The starting design was a 64-residue minibinder directed against the CRISPR-associated endoribonuclease Cas6 from Campylobacterota, or possibly one domain of it. It laid its single strand alongside a strand of the target, with three helices adding side-chain contacts. All structures and binding effects described here came from computation, not experiment.

Target sequence: MKYFELKCTSYIKKNIELNNSFDILSSYINFSFTKDENLKKLHEKNDFKNYCFGNFYPIEKDKIYKSGNTYEFIIRSLDEESIYTLQRILRENINNSYLQVLQATKKEVKQFFISELYTITPTITTVKDENNKSIFWTVPKDGDILKLQEQLQNNLLKKYENFYNEKLEPTQNFIQLLEIKNQKPQSIFFTKKSDEKQIKVRLFGNKFKIVPNEDEVSQKLAFVALGCGLGEKQSYGGGFCLWK

Starting design: MRVRFSDLKELDPDSPEFREALRIYFAQTLGVTDLTDEEVQALVDQFKALGGEAFQVYEGFRFR

A model of the two together, with the target as the first chain:
């Protein structure tokens, strides 16, 4: 298995507050998806995305990304062709009022043993309530952790199956240890445009540290989490992972 | 001595051997070396409730 990574060096044209950075960055990336027919089709698919992205790095002490400075963000995908196309298109998007990508460096990563995963951005997971309605899984939810782990695994299984056109046969959940890093719900904010007005949307999630199981299937799922993100809402920056 | 998660799954969770292995596992994975007997019992109970398949903890439980 392989994933592909774009490390994007971004020039900031106008100060960006940390609280607004997901909205601005996701809008930049989403606009780039609309400029290629294959990327546009990928973006219009359901929640089982084969890509993810992280926020601008580093974070300043005052939580403002400064005009005139450069910051990095990362996009990952299992799909090399999508990454190659996006590498070109991101650099062509020069008219955004907040940022311009100056460089996008591609890297191929072959599957390796993953000791730890941890999320840099909130992981968004939905579960069904008693009326079969989707709700966000957030702290504090004592007794619902089995539902969380099932949904995290099912999402990764579908991402794997959707990309590779084969099913994995897990004998256990891919997680042996889950550490919840937040005491209060974590949020991703973005602006949804409708015809005449902008609507503010809040997604709720959590930050996790995960020790994956060591078996082959669990390690494949942990690798999918690196390449595609953990949980849902990758088009908004959800569930971007680092490893140890 | 190293303890893998698979080693824990092979032990009876009610045994003294499991409790000793559990302490080593948490020291190795999270750096937690001073679990109380009450905390160990709570982890045993949770492990059993999760079908002998996982641990799930909050930050702060693991660090002093």
């Amino acid at each position: 298995m392989k994933y592909f990574e774009l490390k994007c060096t971004s020039y900031i044209k106008k100060n960006i507050e940390l609280n607004n950075s997901f909205d601005i960055l996701s809008s930049y990336i989403n606009f780039s998806f609309t400029k290629d027919e294959n990327l546009k089709k990928l973006h219009e698919k359901n929640d089982f995305k084969n890509y993810c992205f992280g926020n601008f790095y580093p974070i300043e002490k005052d939580k403002i990304y400064k005009s005139g400075n450069t910051y990095e963000f990362i996009i990952r995908s299992l799909d090399e062709e999508s990454i190659y196309t996006l590498q070109r298109i991101l650099r062509e998007n020069i008219n955004n009022s907040y940022l311009q990508v100056l460089q996008a460096t591609k890297k191929e990563v072959k599957q390796f043993f993953i000791s730890e995963l941890y999320t840099i951005t909130p992981t968004i997971t939905t579960v069904k309530d008693e009326n079969n309605k989707s709700i966000f899984w957030t702290v504090p939810k004592d007794g619902d952790i089995l539902k969380l782990q099932e949904q995290l695994q099912n999402n990764l299984l579908k991402k794997y199956e959707n990309f590779y056109n084969e099913k994995l046969e897990p004998t256990q959940n891919f997680i042996q240890l889950l550490e919840i890093k937040n005491q209060k719900p974590q949020s991703i904010f973005f602006t949804k445009k409708s015809d005449e007005k902008q609507i503010k949307v809040r997604l709720f999630g959590n930050k996790f540290k995960i020790v994956p199981n060591e078996d082959e299937v669990s390690q494949k799922l942990a690798f999918v989490a690196l390449g595609c993100g953990l949980g849902e809402k990758q088009s908004y920056g959800g569930g971007f992972c680092l490893w140890k | 001595m190293r303890v893998r998660f698979s080693d824990l799954k092979e032990l009876d969770p009610d045994s003294p051997e499991f409790r000793e292995a559990l302490r080593i596992y948490f020291a190795q994975t999270l750096g937690v070396t001073d679990l109380t007997d009450e905390e160990v019992q709570a982890l045993v109970d949770q492990f059993k409730a999760l079908g002998g398949e996982a641990f799930q903890v909050y930050e702060g439980f693991r660090f002093r």

The binder's F55, V57 and E59 formed backbone hydrogen bonds with the target's Q176, L178 and I180. Around this pairing, F5 and Y25 met target Q176, F26 and L30 met L177, and L50 met L146. Throughout, residues numbered up to 64 are the binder's and those above 100 are the target's. Each round was compared with the working design, the best obtained up to that point.

The first round combined D37E and Y58L. D37, in the third helix, had no lasting target contact, while Y58, on the strand, lay against V139 and I180. The model output was impaired binding, and the variant could not be placed with confidence. Leucine may have covered this nonpolar patch less well than a ring, although D37E could also have contributed.

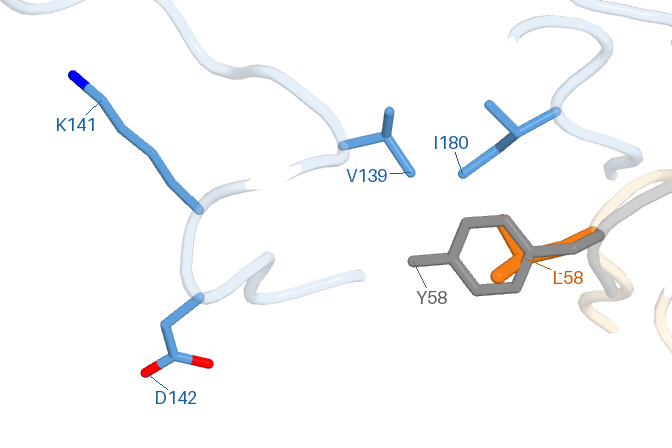
Y58L near target V139 and I180, with the old side chain gray, the new one orange and target residues blue. Throughout, dashed lines are the polar contacts of just the one model drawn; some don't hold up in repeat predictions, and the text doesn't count them.

Next came L50I and F55E. L50, in the third helix, touched L146, and F55 paired through its backbone with Q176 and L178. Computed binding was weaker, with no reliable pose. Glutamate has the same backbone groups but is charged and less inclined to form a strand, so it may have unsettled the pairing; the isoleucine's share was unknown.

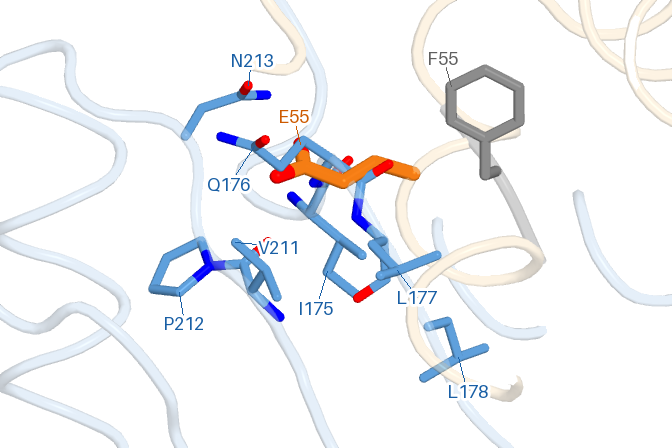
F55E, overlaid on the earlier design's pose, beside target Q176, L177 and L178.

Y25F was then tried with E53N. Y25, in the second helix, rested against Q176 and hydrogen-bonded to it, whereas the loop residue E53 only grazed Q172, I175 and Q176. By prediction, this variant probably bound worse, and its placement was uncertain. Phenylalanine lacks the tyrosine hydroxyl, making a lost hydrogen bond a plausible but unisolated cause.

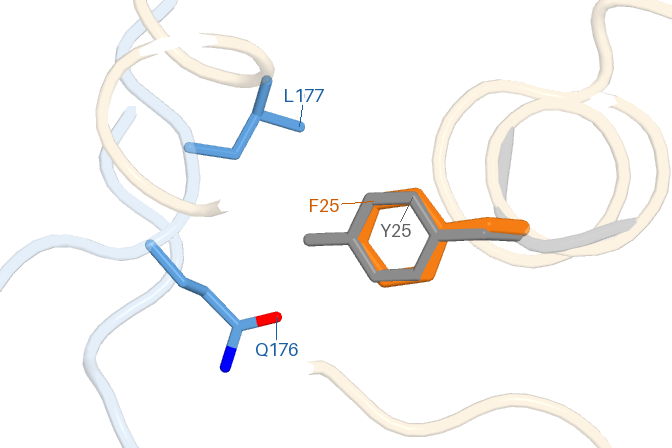
Y25F, overlaid on the earlier design's pose, beside target Q176 and L177.

E59L changed the loop residue just past the strand, which touched E179, bonded to the I180 backbone and formed a salt bridge with K181. Predicted affinity turned out lower, and no dependable pose emerged. A hydrocarbon side chain was probably a poor match for this charged, polar surface.

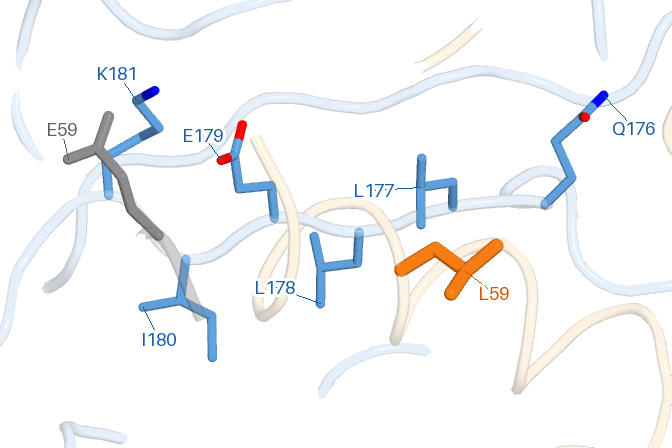
E59L, overlaid on the earlier design's pose, near target E179, I180 and K181.

L50V shortened the side chain facing L146 by one carbon. Modelled binding improved greatly, and the swap entered the working design. V50 still touched L146, while T29 gained contact with L177 and a backbone hydrogen bond to K209, and Q56 lost touch with L178. The smaller residue may have let the binder settle differently, bringing its second helix closer to the target.

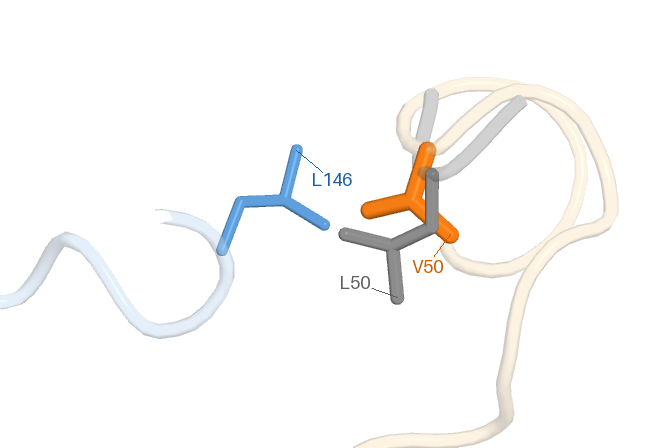
L50V opposite target L146.

The following round paired K9A, removing a first-helix lysine that hydrogen-bonded to Q172, with V50I, at the L146 contact. The model reported severely impaired binding and gave no trustworthy pose. Isoleucine restored the bulk just removed, which may have mattered, but alanine also gave up the hydrogen bond.

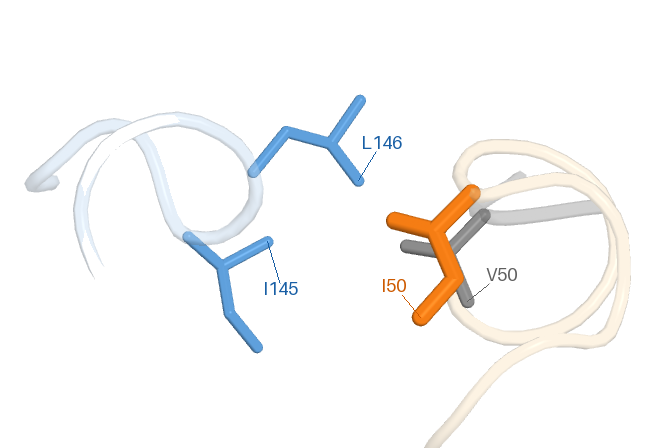
V50I beside target I145 and L146.

Q56W and E59M were made together. On the strand, Q56 touched I145 and hydrogen-bonded to Q149; E59 kept its earlier contacts, including the K181 salt bridge, but lay close to the like-charged E179. Binding was computed to be much weaker, and the pose was unresolved. Tryptophan may have been too large, and methionine again put a nonpolar group on a polar surface.

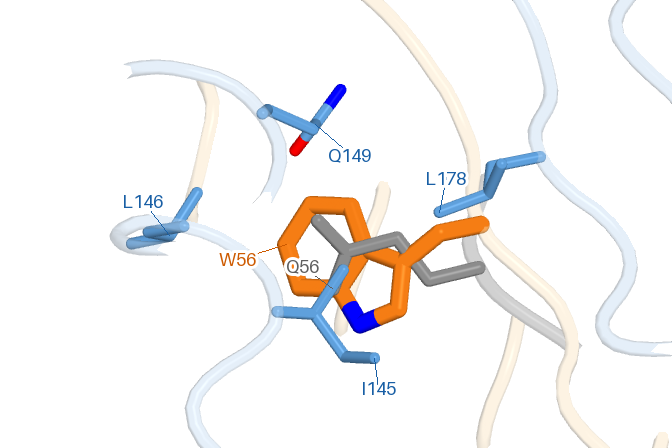
Q56W near target I145, L146, Q149 and L178.

Y58R replaced the ring lying against V139 and I180. Relative to the working design, the variant was predicted to bind far worse, and it found no well-defined position. As this swap stood alone, it suggested that a flexible, charged chain could not substitute for an aromatic face on these nonpolar residues.

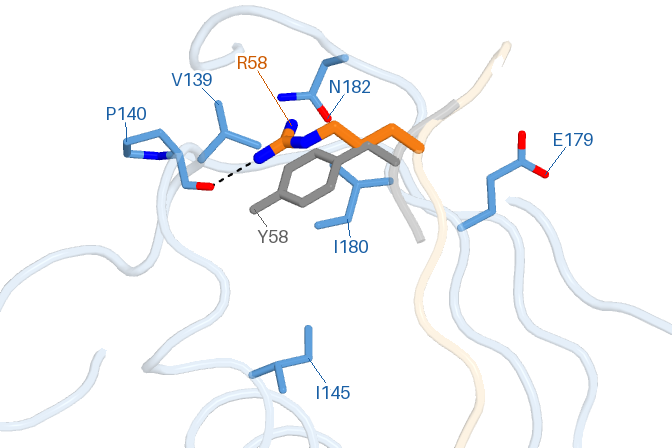
Y58R near target V139, P140 and I180.

Another round joined E53D, at a residue that only brushed I175, with E59I, at the glutamate beside E179, I180 and K181. Expected affinity came out far lower, with no convincing pose. Isoleucine would have relieved any repulsion from E179 but could not pair with K181. The loss echoed E59L, though a role for E53D was not excluded.

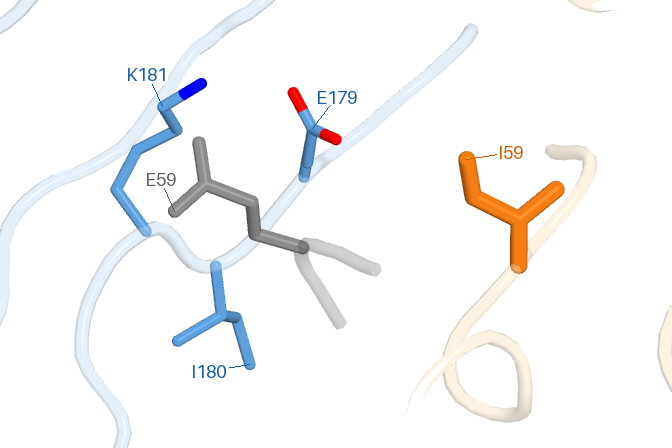
E59I, overlaid on the earlier design's pose, near target E179, I180 and K181.

T29V and L30K altered neighbours in the second helix. T29 touched L177 and V211 and had its backbone bond to K209, while L30 touched L177 and K209. Binding improved in the prediction, and both swaps were carried forward. V29 barely reached L177, but K30 kept that contact and formed salt bridges with E116 and E179. Lysine probably suited the site because its hydrocarbon stem could lie against leucine while its charged tip reached the acids, though it was not tested alone. Elsewhere, V50 left L146, and E59 moved away from the charge of E179, exchanging its K181 salt bridge for a hydrogen bond to the N182 backbone.

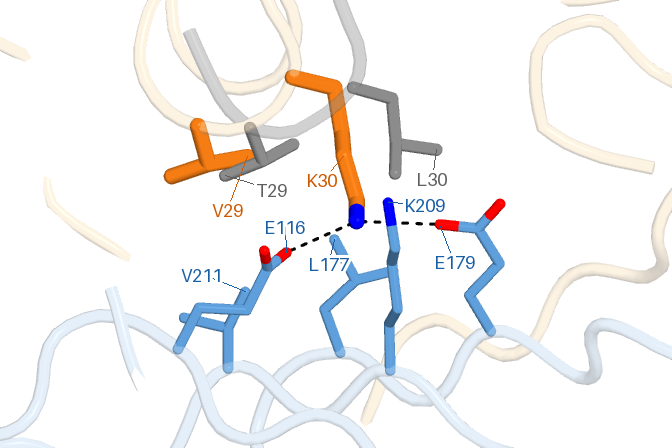
L30K and T29V near target E116, L177, E179, K209 and V211.

F26L changed another second-helix residue resting on L177. The model output was strongly impaired binding. L26 scarcely reached L177, and E59 lost its bond to N182, although F63 came against L177 and V50 returned to L146. Leucine was apparently too small to fill the space that the ring had occupied.

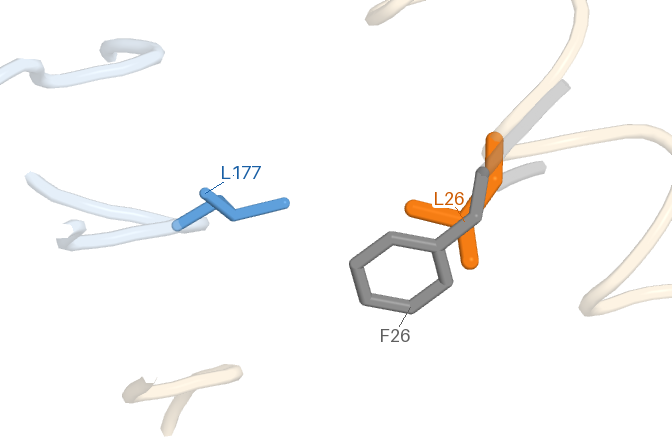
F26L beside target L177.

F55H and Q56Y both fell on the strand, where F55 paired with Q176 and L178 and Q56 met I145 and Q149. Computed binding was far weaker, and the binder could not be reliably positioned. Either added polarity at 55 or added bulk at 56 may have disturbed the pairing, in keeping with the earlier glutamate and tryptophan variants.

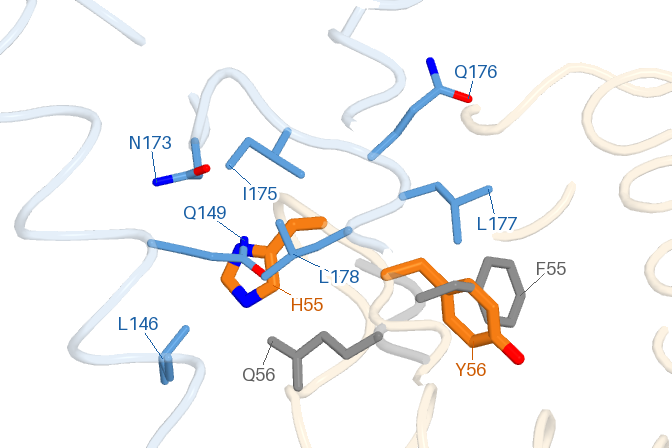
Q56Y and F55H, overlaid on the earlier design's pose, near target L146, Q149, Q176 and L178.

Q46N was combined with A54S. Q46, in the third helix, had no persistent target contact, and A54, in the loop before the strand, touched Q176. According to the model, the variant probably bound far better, and it became the working design. N46 stayed clear of the target, while S54 kept the Q176 contact and hydrogen-bonded to Q149. V50 now met both I145 and L146, and E53 met L146; the K9–Q172 and Q56–Q149 bonds and the Y58–V139 contact disappeared. A small hydroxyl reaching Q149 offered the more direct explanation, but an indirect effect of N46 remained possible.

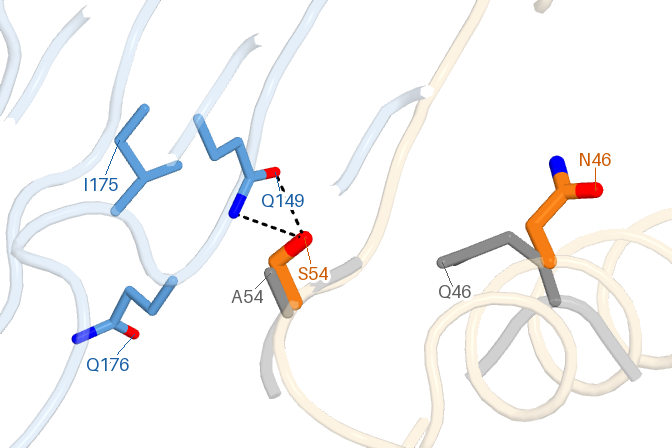
A54S and Q46N, shown with target Q149, I175 and Q176.

Y25H and Y58M then replaced two tyrosines, one touching and hydrogen-bonding to Q176, the other lying against I180. Predicted affinity turned out much lower. H25 kept a hydrogen bond but no longer lay against Q176, while M58 touched both V139 and I180. K9 regained Q172, and F63 reached L177. These added contacts evidently did not compensate, perhaps because both sites favored a broad ring.

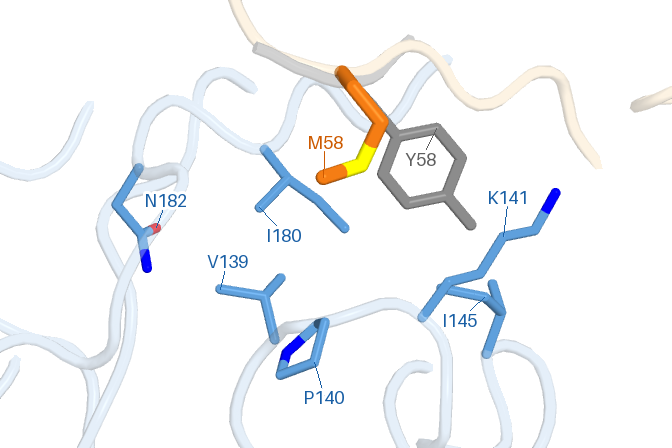
Y58M near target V139, I145 and I180.

F5Y was tried with V57Q. F5, in the first helix, leaned on Q176, and V57 paired with L178 and I180 while touching E179. Modelled binding deteriorated sharply, leaving the pose in doubt. Glutamine favors a strand less than valine does, and the added hydroxyl at 5 may not have fitted; the two effects could not be separated.

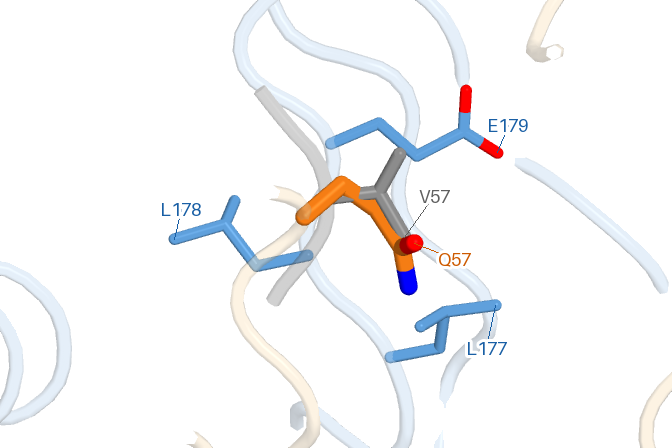
V57Q beside target L177, L178 and E179.

S54T and E59I followed. S54 met Q149 and Q176, and E59 bonded to the I180 backbone while lying along K181, N182 and Q183. The model indicated heavily impaired binding. T54 bonded to the Q176 backbone instead of Q149, which returned to Q56, and the V50–I145 and E53–L146 contacts were lost. I59 kept the backbone bond but left N182. Threonine's extra methyl may have shifted the loop, while position 59 had again lost its polar character.

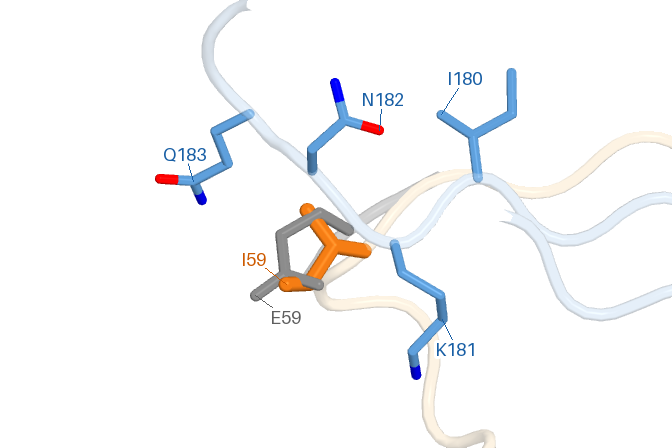
E59I near target I180, K181, N182 and Q183.

Y25H was next paired with V50I, changing the tyrosine against Q176 and the valine against I145 and L146. Computed binding was much weaker. H25 again retained only a hydrogen bond, I50 touched I145 but not L146, and F63 met L177. A smaller ring at 25 and a larger side chain at 50 may each have loosened the fit.

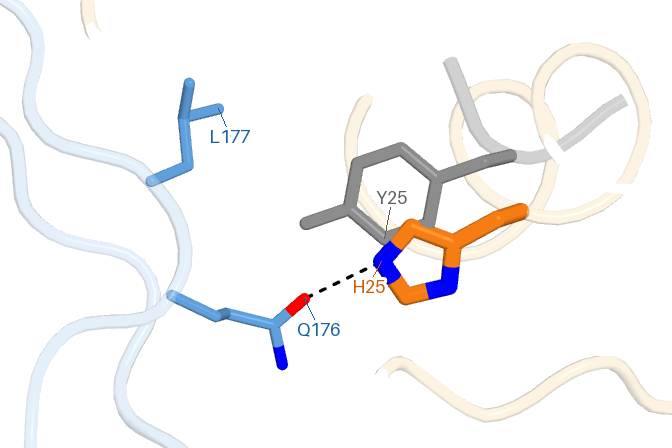
Y25H beside target Q176 and L177.

F5M replaced the first-helix ring resting on Q176. The variant was predicted to bind far worse than the working design. M5 still touched Q176 and K9 regained Q172, but V50 and E53 lost L146, and E59 lost Q183. The local contact did not explain the result; the distant losses suggested that the rigid ring helped hold the binder in position.

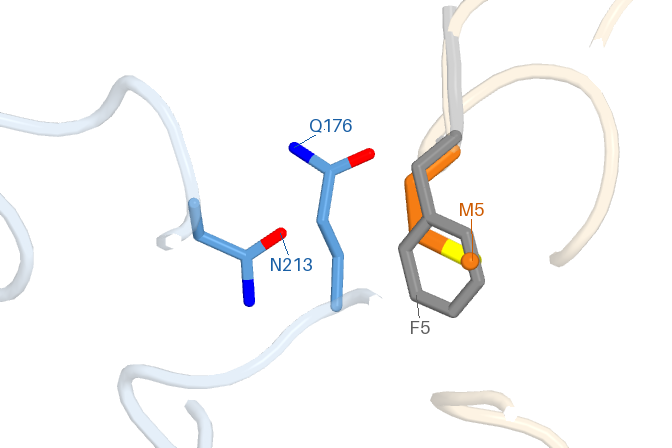
F5M near target Q176 and N213.

The best design overall therefore carried T29V, L30K, Q46N, L50V and A54S. It was predicted to bind far better than the starting design, with a confidently modelled interface.

Final design: MRVRFSDLKELDPDSPEFREALRIYFAQVKGVTDLTDEEVQALVDNFKAVGGESFQVYEGFRFR

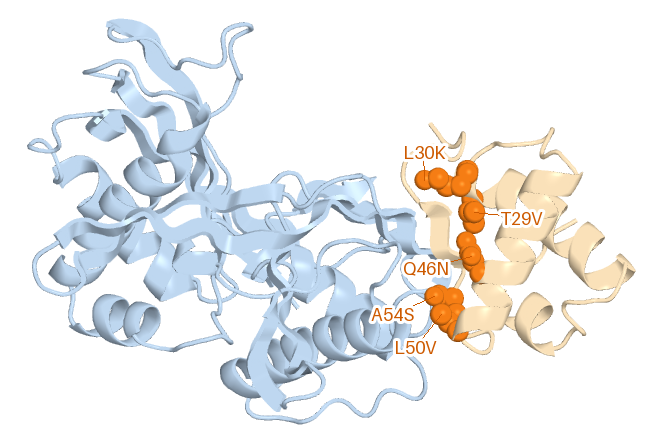
The final complex, with the target pale blue, the binder pale orange and side chains that differ from the start as orange spheres.

Taken together, the predictions favored a binder whose residues 55 to 59 paired with the target backbone from Q176 to I180, with strand-forming F55 and V57, a moderately sized Q56 against I145 and aromatic Y58 over I180. They favored rings around target Q176 and L177, supplied by F5, Y25 and F26, and a compact valine at 50 against I145 and L146. Polar groups appeared best placed at 30, where lysine reached E116 and E179, at 54, where serine reached Q149, and at 59, where glutamate lay along K181 to Q183. Single swaps argued against methionine at 5, leucine at 26, 50 or 59, and arginine at 58. On the less certain evidence of paired swaps, the predictions also disfavored isoleucine at 50, threonine at 54, large rings at 56, polar replacements at 55 and 57, and any of the tested substitutes for Y25.